A nanobody against a bacterial DUF488 domain-containing protein

Target sequence: MKTGYFKQIDDNLKMGYVSISMYPSKNKNVLFEFKSLAPNWKLDQMLKAKNITETDFEKEYLVQLNYLNANTIFEEINFLTGGKEPILMTHGNKTSFCHRHILAKWFENELGIEIDEFKIGTVKRSNGYMKKITQKRLFENE

Starting nanobody: QVQLQESGGGLVQAGGSLRLSCAASGNDISSDSVGWYRQAPGKEREFVAAILLGGETFYADSVKGRFTISRDNAKNTVYLQMNSLKPEDTAVYYCASKSNPYWGQGTQVTVSS

Co-folded model of the target and the binder:
């Protein structure tokens, strides 16, 4: 299971693309919408209107997620994609705040698994953002 | 063990309707999640519709508004009602459940123009 954003979809690459957005995707390769993982519309509207901070959004979105059983949701999505690797998709991009990063970290914490970003690889996720992991060994330059 | 049997496929003209059945023998399908998938020649198997344990339904965008998934607990059966059929809907249709995540033989649906 990975996360990604709709602009990454290549029509020649058939993956288990699943929308976790409140807003429809126009991409025909998206299999279905899993809206229980999308932020509720009030929370999304309040962030867009700047009535709440990103920190407040994260707290409330985690409250929403914590009503769900992570293992049950993970297994249901893997079932629904019919053996294709699920990629949980949003309207986001590489650098913006996005609930997919909060969701990925929630799955990692609840299940002890790694959730990579599609076409990017392993990332560090914090506060609704991602950074690509780059490691330098202290002694490899010697 | 749970065994799933697809039925109800056939030849139909564009604009027509079919109802597919996913009948379970053994375990009660009413406490399970059931999905319909299809595979056209030269294409990969794709998601069509599902009904989850809690009754929540999911549809592929290509079938929304035309297909309806439902459950009949008395008959231990899940149905896929397919209306306004198009030639693009031509495929072998498979059902699977969360407790029986294996592909069967499927049922052929052929939509002629």
């Amino acid at each position: 299971m990975k996360t990604g954003y709709f602009k990454q979809i290549d029509d020649n690459l058939k993956m288990g693309y699943v929308s976790i957005s409140m807003y429809p995707s126009k991409n025909k390769n998206v299999l279905f919408e899993f809206k229980s993982l999308a932020p509720n519309w009030k929370l999304d509207q309040m962030l867009k209107a700047k009535n709440i901070t990103e920190t407040d959004f994260e707290k409330e979105y985690l409250v929403q997620l914590n009503y769900l059983n992570a293992n049950t949701i993970f297994e249901e999505i893997n079932f629904l994609t019919g053996g294709k690797e699920p990629i949980l998709m949003t309207h986001g991009n590489k650098t913006s705040f996005c609930h997919r990063h909060i969701l990925a970290k929630w799955f990692e914490n609840e299940l002890g698994i790694e959730i990579d970003e599609f076409k990017i690889g392993t990332v560090k996720r914090s506060n609704g953002y991602m950074k690509k992991i780059t490691q330098k060994r202290l002694f490899e330059n010697e | 063990q749970v065994q799933l049997q697809e039925s109800g496929g056939g030849l139909v003209q564009a604009g027509g309707s079919l109802r597919l059945s996913c009948a379970a023998s053994g375990n009660d399908i009413s406490s399970d999640s059931v999905g319909w998938y299809r595979q056209a020649p030269g294409k990969e198997r794709e998601f069509v519709a599902a009904i989850l344990l809690g009754g929540e339904t999911f549809y592929a965008d290509s079938v929304k508004g035309r297909f309806t998934i439902s459950r009949d607990n008395a008959k231990n059966t899940v149905y896929l009602q397919m209306n306004s059929l198009k030639p693009e809907d031509t495929a072998v249709y498979y059902c699977a459940s969360k407790s029986n995540p294996y592909w069967g033989q499927g049922t052929q649906v052929t939509v002629s123009s």

The site combined a helical stretch of the target, carrying E75, E76, F79 and L80, with loop residues L31 to F34, G82 and K84. It offered hydrophobic side chains bordered by charges, and the nanobody covered it with both its framework and its CDR loops. Residues are numbered sequentially along each chain, not by an antibody scheme. All structures and outcomes were computed predictions, not measurements.

The first design made the replacement A50→V in the binder's CDR2, where alanine grazed target L80. Predicted binding was weaker. No reliable pose emerged, perhaps because the branched side chain lacked room.

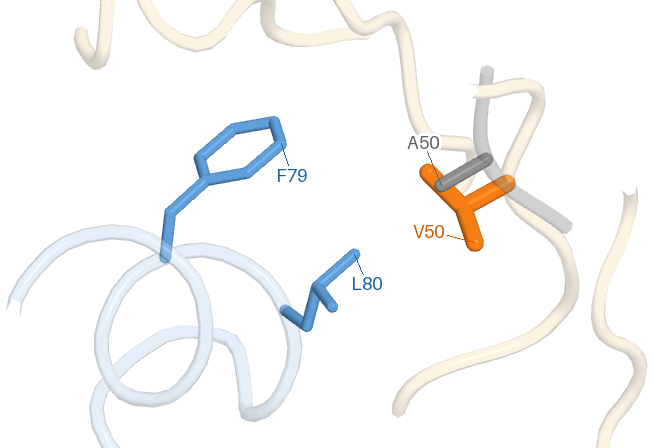
A50→V beside target F79 and L80, with the old side chain gray, the new one orange and target residues blue. Dashes in these pictures mark polar contacts in a single prediction; the text counts only contacts that most of the models share.

In CDR1, V34→L lengthened a binder side chain in marginal contact with target F79. Computed binding was essentially unchanged, and valine stayed. Leucine reached F79 no better, although binder L52 gained a contact with target E76.

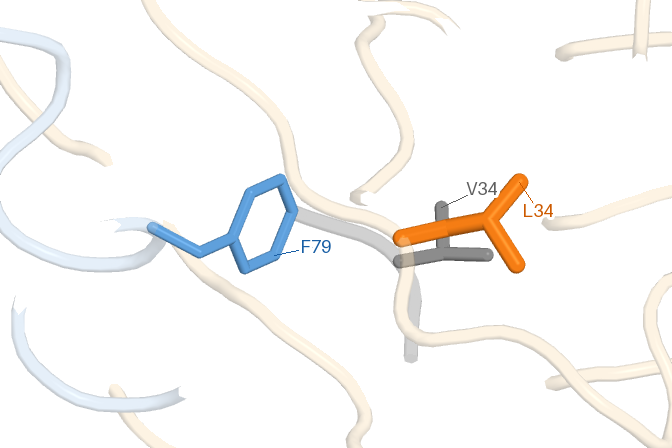
V34→L beside target F79.

The next design combined V34→M, L53→I and K98→L. Binder V34 had grazed target F79, L53 had no lasting contact, and K98 in CDR3 had formed a salt bridge with target E75. The predicted effect was negative, and the complex could not be placed with confidence. Loss of the positive charge was a plausible cause, but no replacement was tested alone.

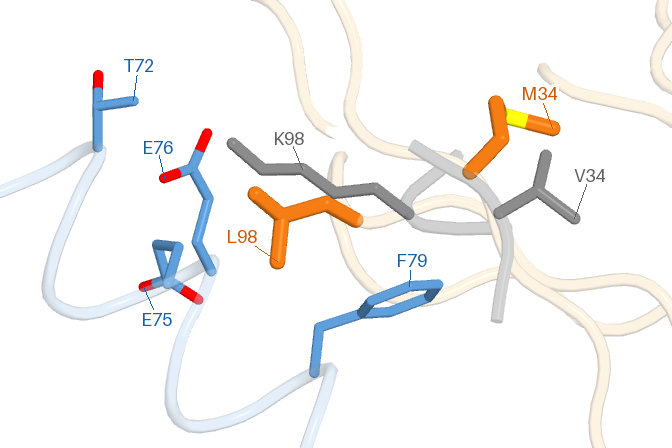
K98→L and V34→M with target T72, E75, E76 and F79.

Binder S97 in CDR3 only brushed target F79 before the replacement S97→M. Predicted binding stayed about level, leaving the starting nanobody as the best design so far. Methionine also only brushed F79. Elsewhere, binder L52 met target E76, while binder K98 lost its salt bridge.

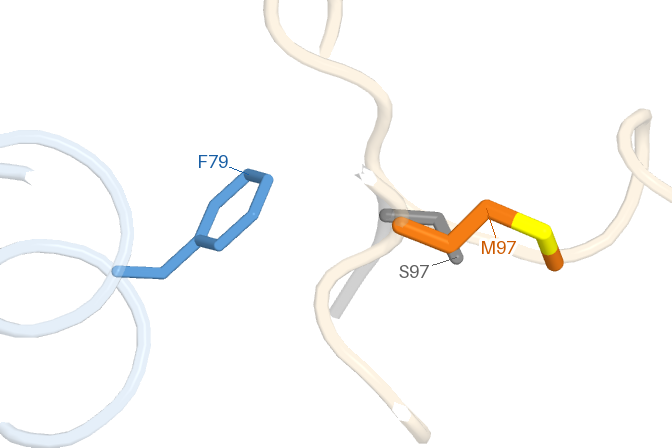
S97→M beside target F79.

Its neighbor A96, also in slight contact with target F79, underwent the replacement A96→R. Computed binding went up sharply, and this became the best design so far. Arginine lay against F79 and hydrogen-bonded to its backbone. Binder Y37 added a hydrogen bond to the backbone of target L80, and binder L52 touched target E76. Arginine probably suited the spot because its long stem could cover a hydrophobic surface while its tip reached a backbone carbonyl.

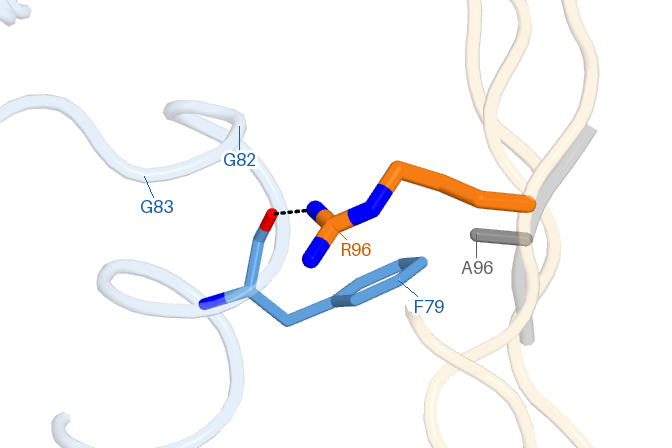
A96→R with target F79, G82 and G83.

With R96 in place, L53→S changed a CDR2 residue that had no steady partner on the target. Predicted binding was stronger, and the replacement was kept. Serine had no steady partner either, and binder F47 lost its contact with target L80, so the contacts did not explain the gain.

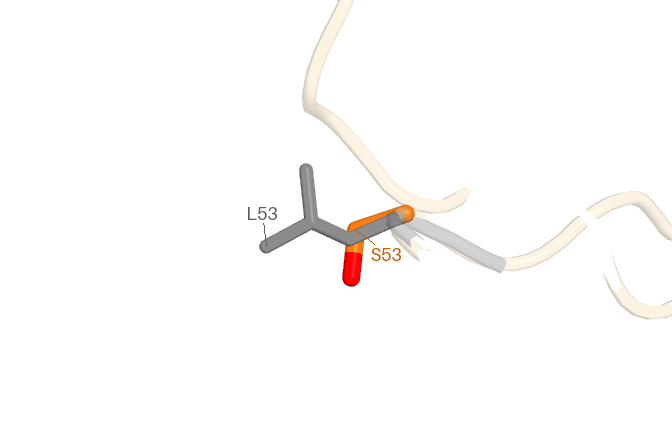
L53→S, with no target residue close enough to be drawn.

R96→A, K98→L and N100→S were then made together in CDR3. Binder R96 had held target F79, K98 had paired with target E75 and leaned on F79, and N100 had made no regular contact. Computed binding fell steeply. Alanine gave up the backbone hydrogen bond, leucine touched E75 and F79 without a salt bridge, and binder W103 left target G82. Given the earlier gain from R96, its removal probably accounted for part of the fall.

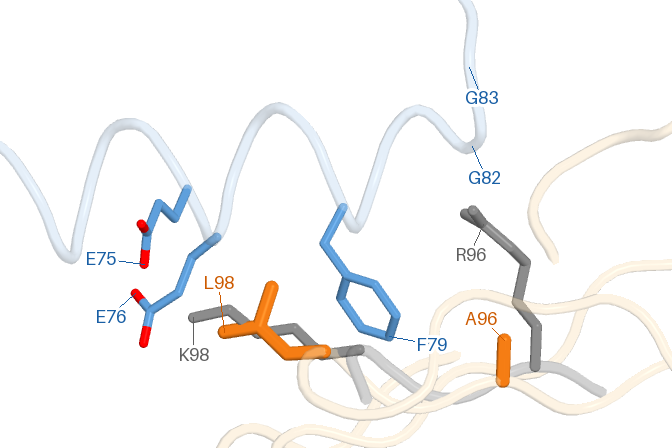
K98→L and R96→A with target E75, E76, F79, G82 and G83.

A50→S added a hydroxyl to the binder alanine near target L80. The predicted effect was strongly negative, with no dependable pose. Serine is only a little larger than alanine, so the cost may have come from placing a polar group in hydrophobic surroundings.

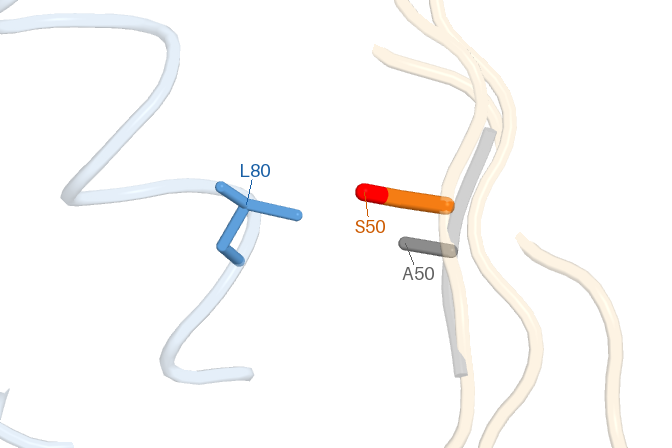
A50→S beside target L80.

In CDR1, S33→M replaced a binder serine that rested against target F79. Computed binding went down. Methionine touched both E76 and F79 on the target, and binder F47 regained target L80, but binder W103 lost target G82. The longer side chain may have shifted the nanobody on the helix.

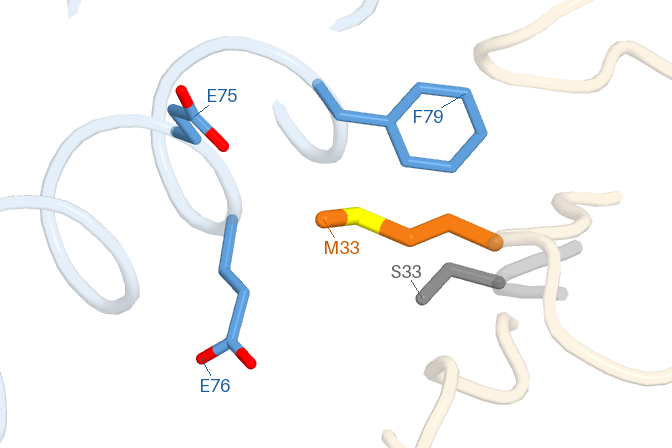
S33→M with target E75, E76 and F79.

Another design combined G54→S, F58→I and K98→R. Binder G54 had no persistent contact, F58 lay against target F32, F34 and L80, and K98 engaged target E75 and F79. The predicted effect was positive, and all three joined R96 and S53 in the best design so far. S54 still had no steady partner, and I58 kept F32 and F34. R98 stayed on F79 but paired with target E76, to which binder S33 now hydrogen-bonded. These polar contacts may have helped, although no single replacement could be credited.

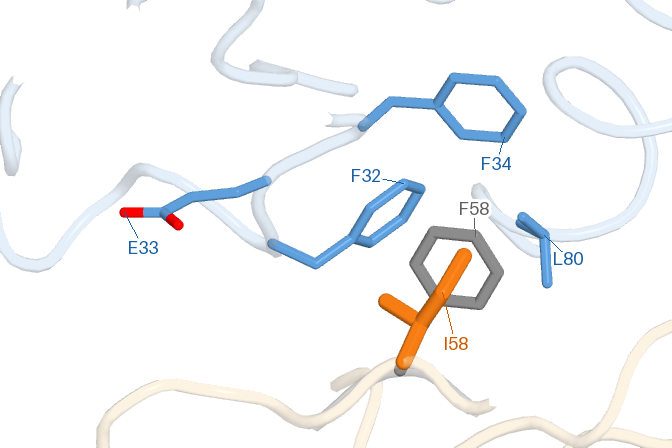
F58→I with target F32, E33, F34 and L80.

I58→Y, Y59→S and R96→K followed as a set. Binder I58 had covered target F32 and F34, Y59 had brushed F32, and R96 had bonded to the backbone of target F79. Predicted binding was much weaker. Tyrosine additionally reached target E33 and L80, and serine made only glancing contacts. Lysine touched F79 without the hydrogen bond, binder Y37 lost its hold on L80, and binder K64 lost its salt bridge with E33. The lost polar bonds may have outweighed the wider packing, but the replacements were not separated.

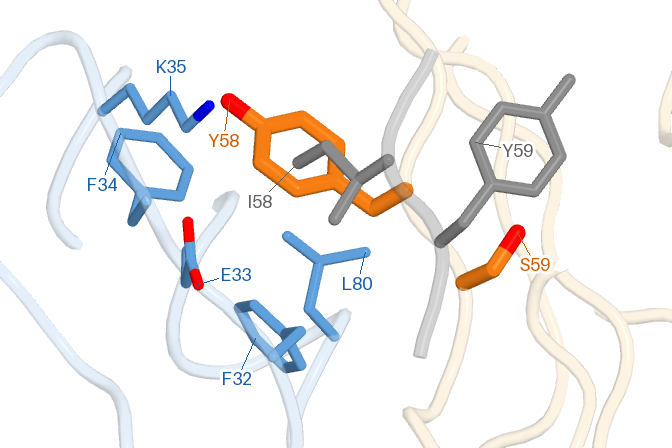
I58→Y and Y59→S with target F32, E33, F34, K35 and L80.

A50→I put a larger hydrophobic side chain where the binder's alanine skimmed target L80. Computed binding dropped a long way, and no pose could be trusted. With valine and serine also unfavorable, the position appeared to need a side chain that was both small and nonpolar.

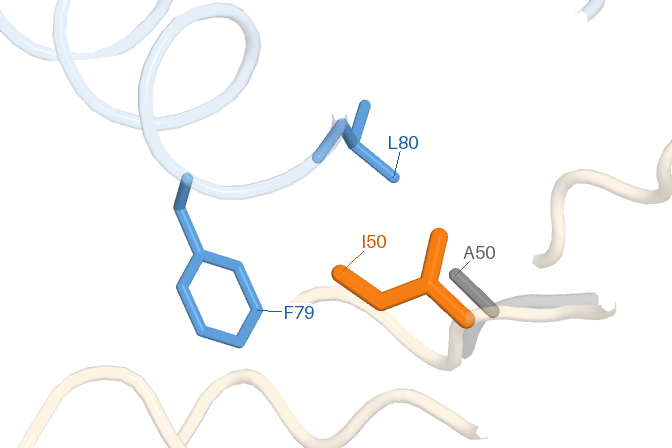
A50→I beside target F79 and L80.

A further design made I58→L, R96→A and R98→K. Binder I58 had touched target F32 and F34, R96 had gripped target F79, and R98 had paired with target E76. Predicted binding weakened. Leucine kept the same partners, but alanine scarcely reached F79, lysine touched target E75, E76 and F79 without a salt bridge, and binder Y37 and W103 both left target G82. The two arginines were the likelier losses, though this design did not isolate them.

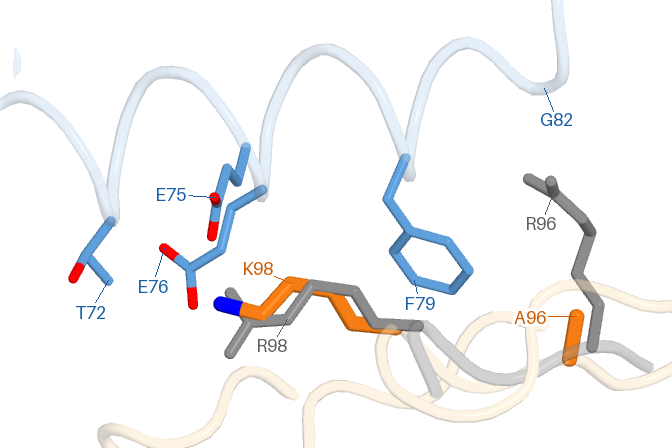
R98→K and R96→A with target T72, E75, E76, F79 and G82.

In CDR2, L52→F introduced a ring where the binder's leucine met target L80. The predicted effect was large and negative. Phenylalanine touched target F34 as well as L80, while binder I58 moved from F34 to L80. The ring may have crowded its neighbor out of a better fit.

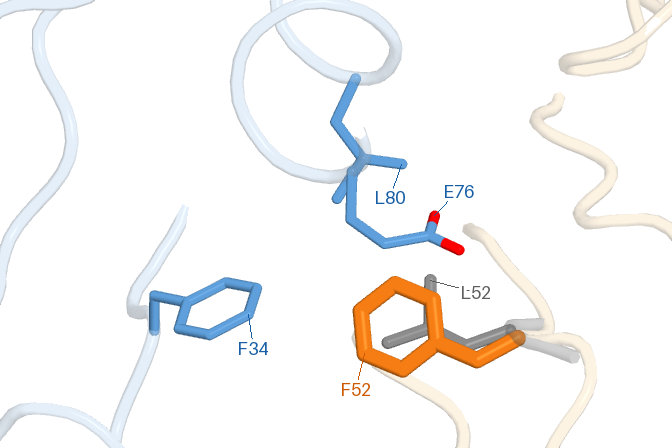
L52→F with target F34, E76 and L80.

R98→D reversed the charge of the binder residue that paired with target E76 and lay on target F79. Computed binding went down greatly, and the pose became uncertain. Aspartate was probably repelled by target E75 and E76, and too short to cover F79.

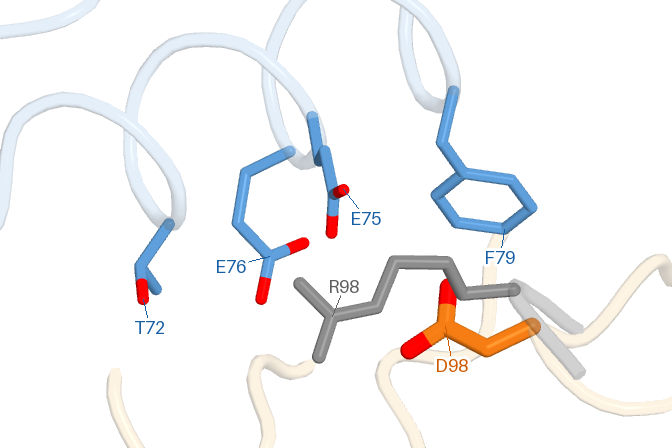
R98→D, laid onto the earlier design's pose, with target T72, E75, E76 and F79.

The best design overall carried L53→S, G54→S, F58→I, A96→R and K98→R. Its predicted binding was far stronger than that of the starting nanobody, and its interface was modelled with confidence.

Final sequence: QVQLQESGGGLVQAGGSLRLSCAASGNDISSDSVGWYRQAPGKEREFVAAILSSGETIYADSVKGRFTISRDNAKNTVYLQMNSLKPEDTAVYYCRSRSNPYWGQGTQVTVSS

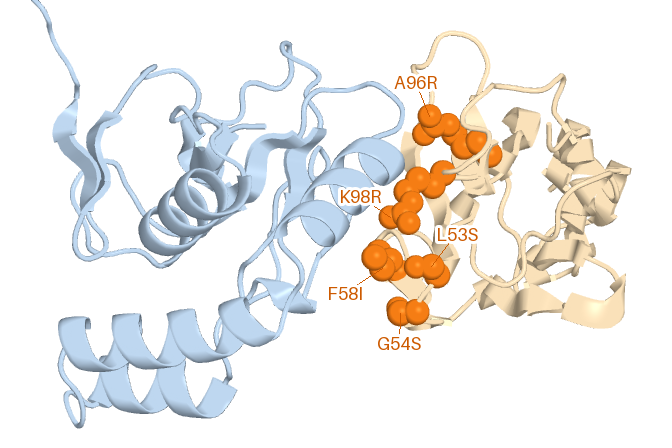
The final complex, with the target pale blue, the binder pale orange and side chains that differ from the start as orange spheres.

The predictions favored a binder that surrounded target F79 and met the neighboring glutamates with positive charge and hydrogen bonds. Arginine at binder position 96 gave the clearest gain, combining packing with a backbone hydrogen bond. Arginine at 98 paired with target E76, and binder S33 and S53 both hydrogen-bonded to that glutamate in the final model. Aliphatic side chains at binder positions 52 and 58 covered target L80, F32 and F34. In the framework, Y37 bonded to the target helix backbone, F47 and W103 rested on its flanking loops, and E44 and K64 paired with target K84 and E33, respectively, although none of these was varied.

The predictions disfavored larger or polar replacements for binder A50, methionine at 33, phenylalanine at 52, a negative charge at 98, and every combination that removed R96. Side chains that merely touched more of the target did not reliably strengthen predicted binding.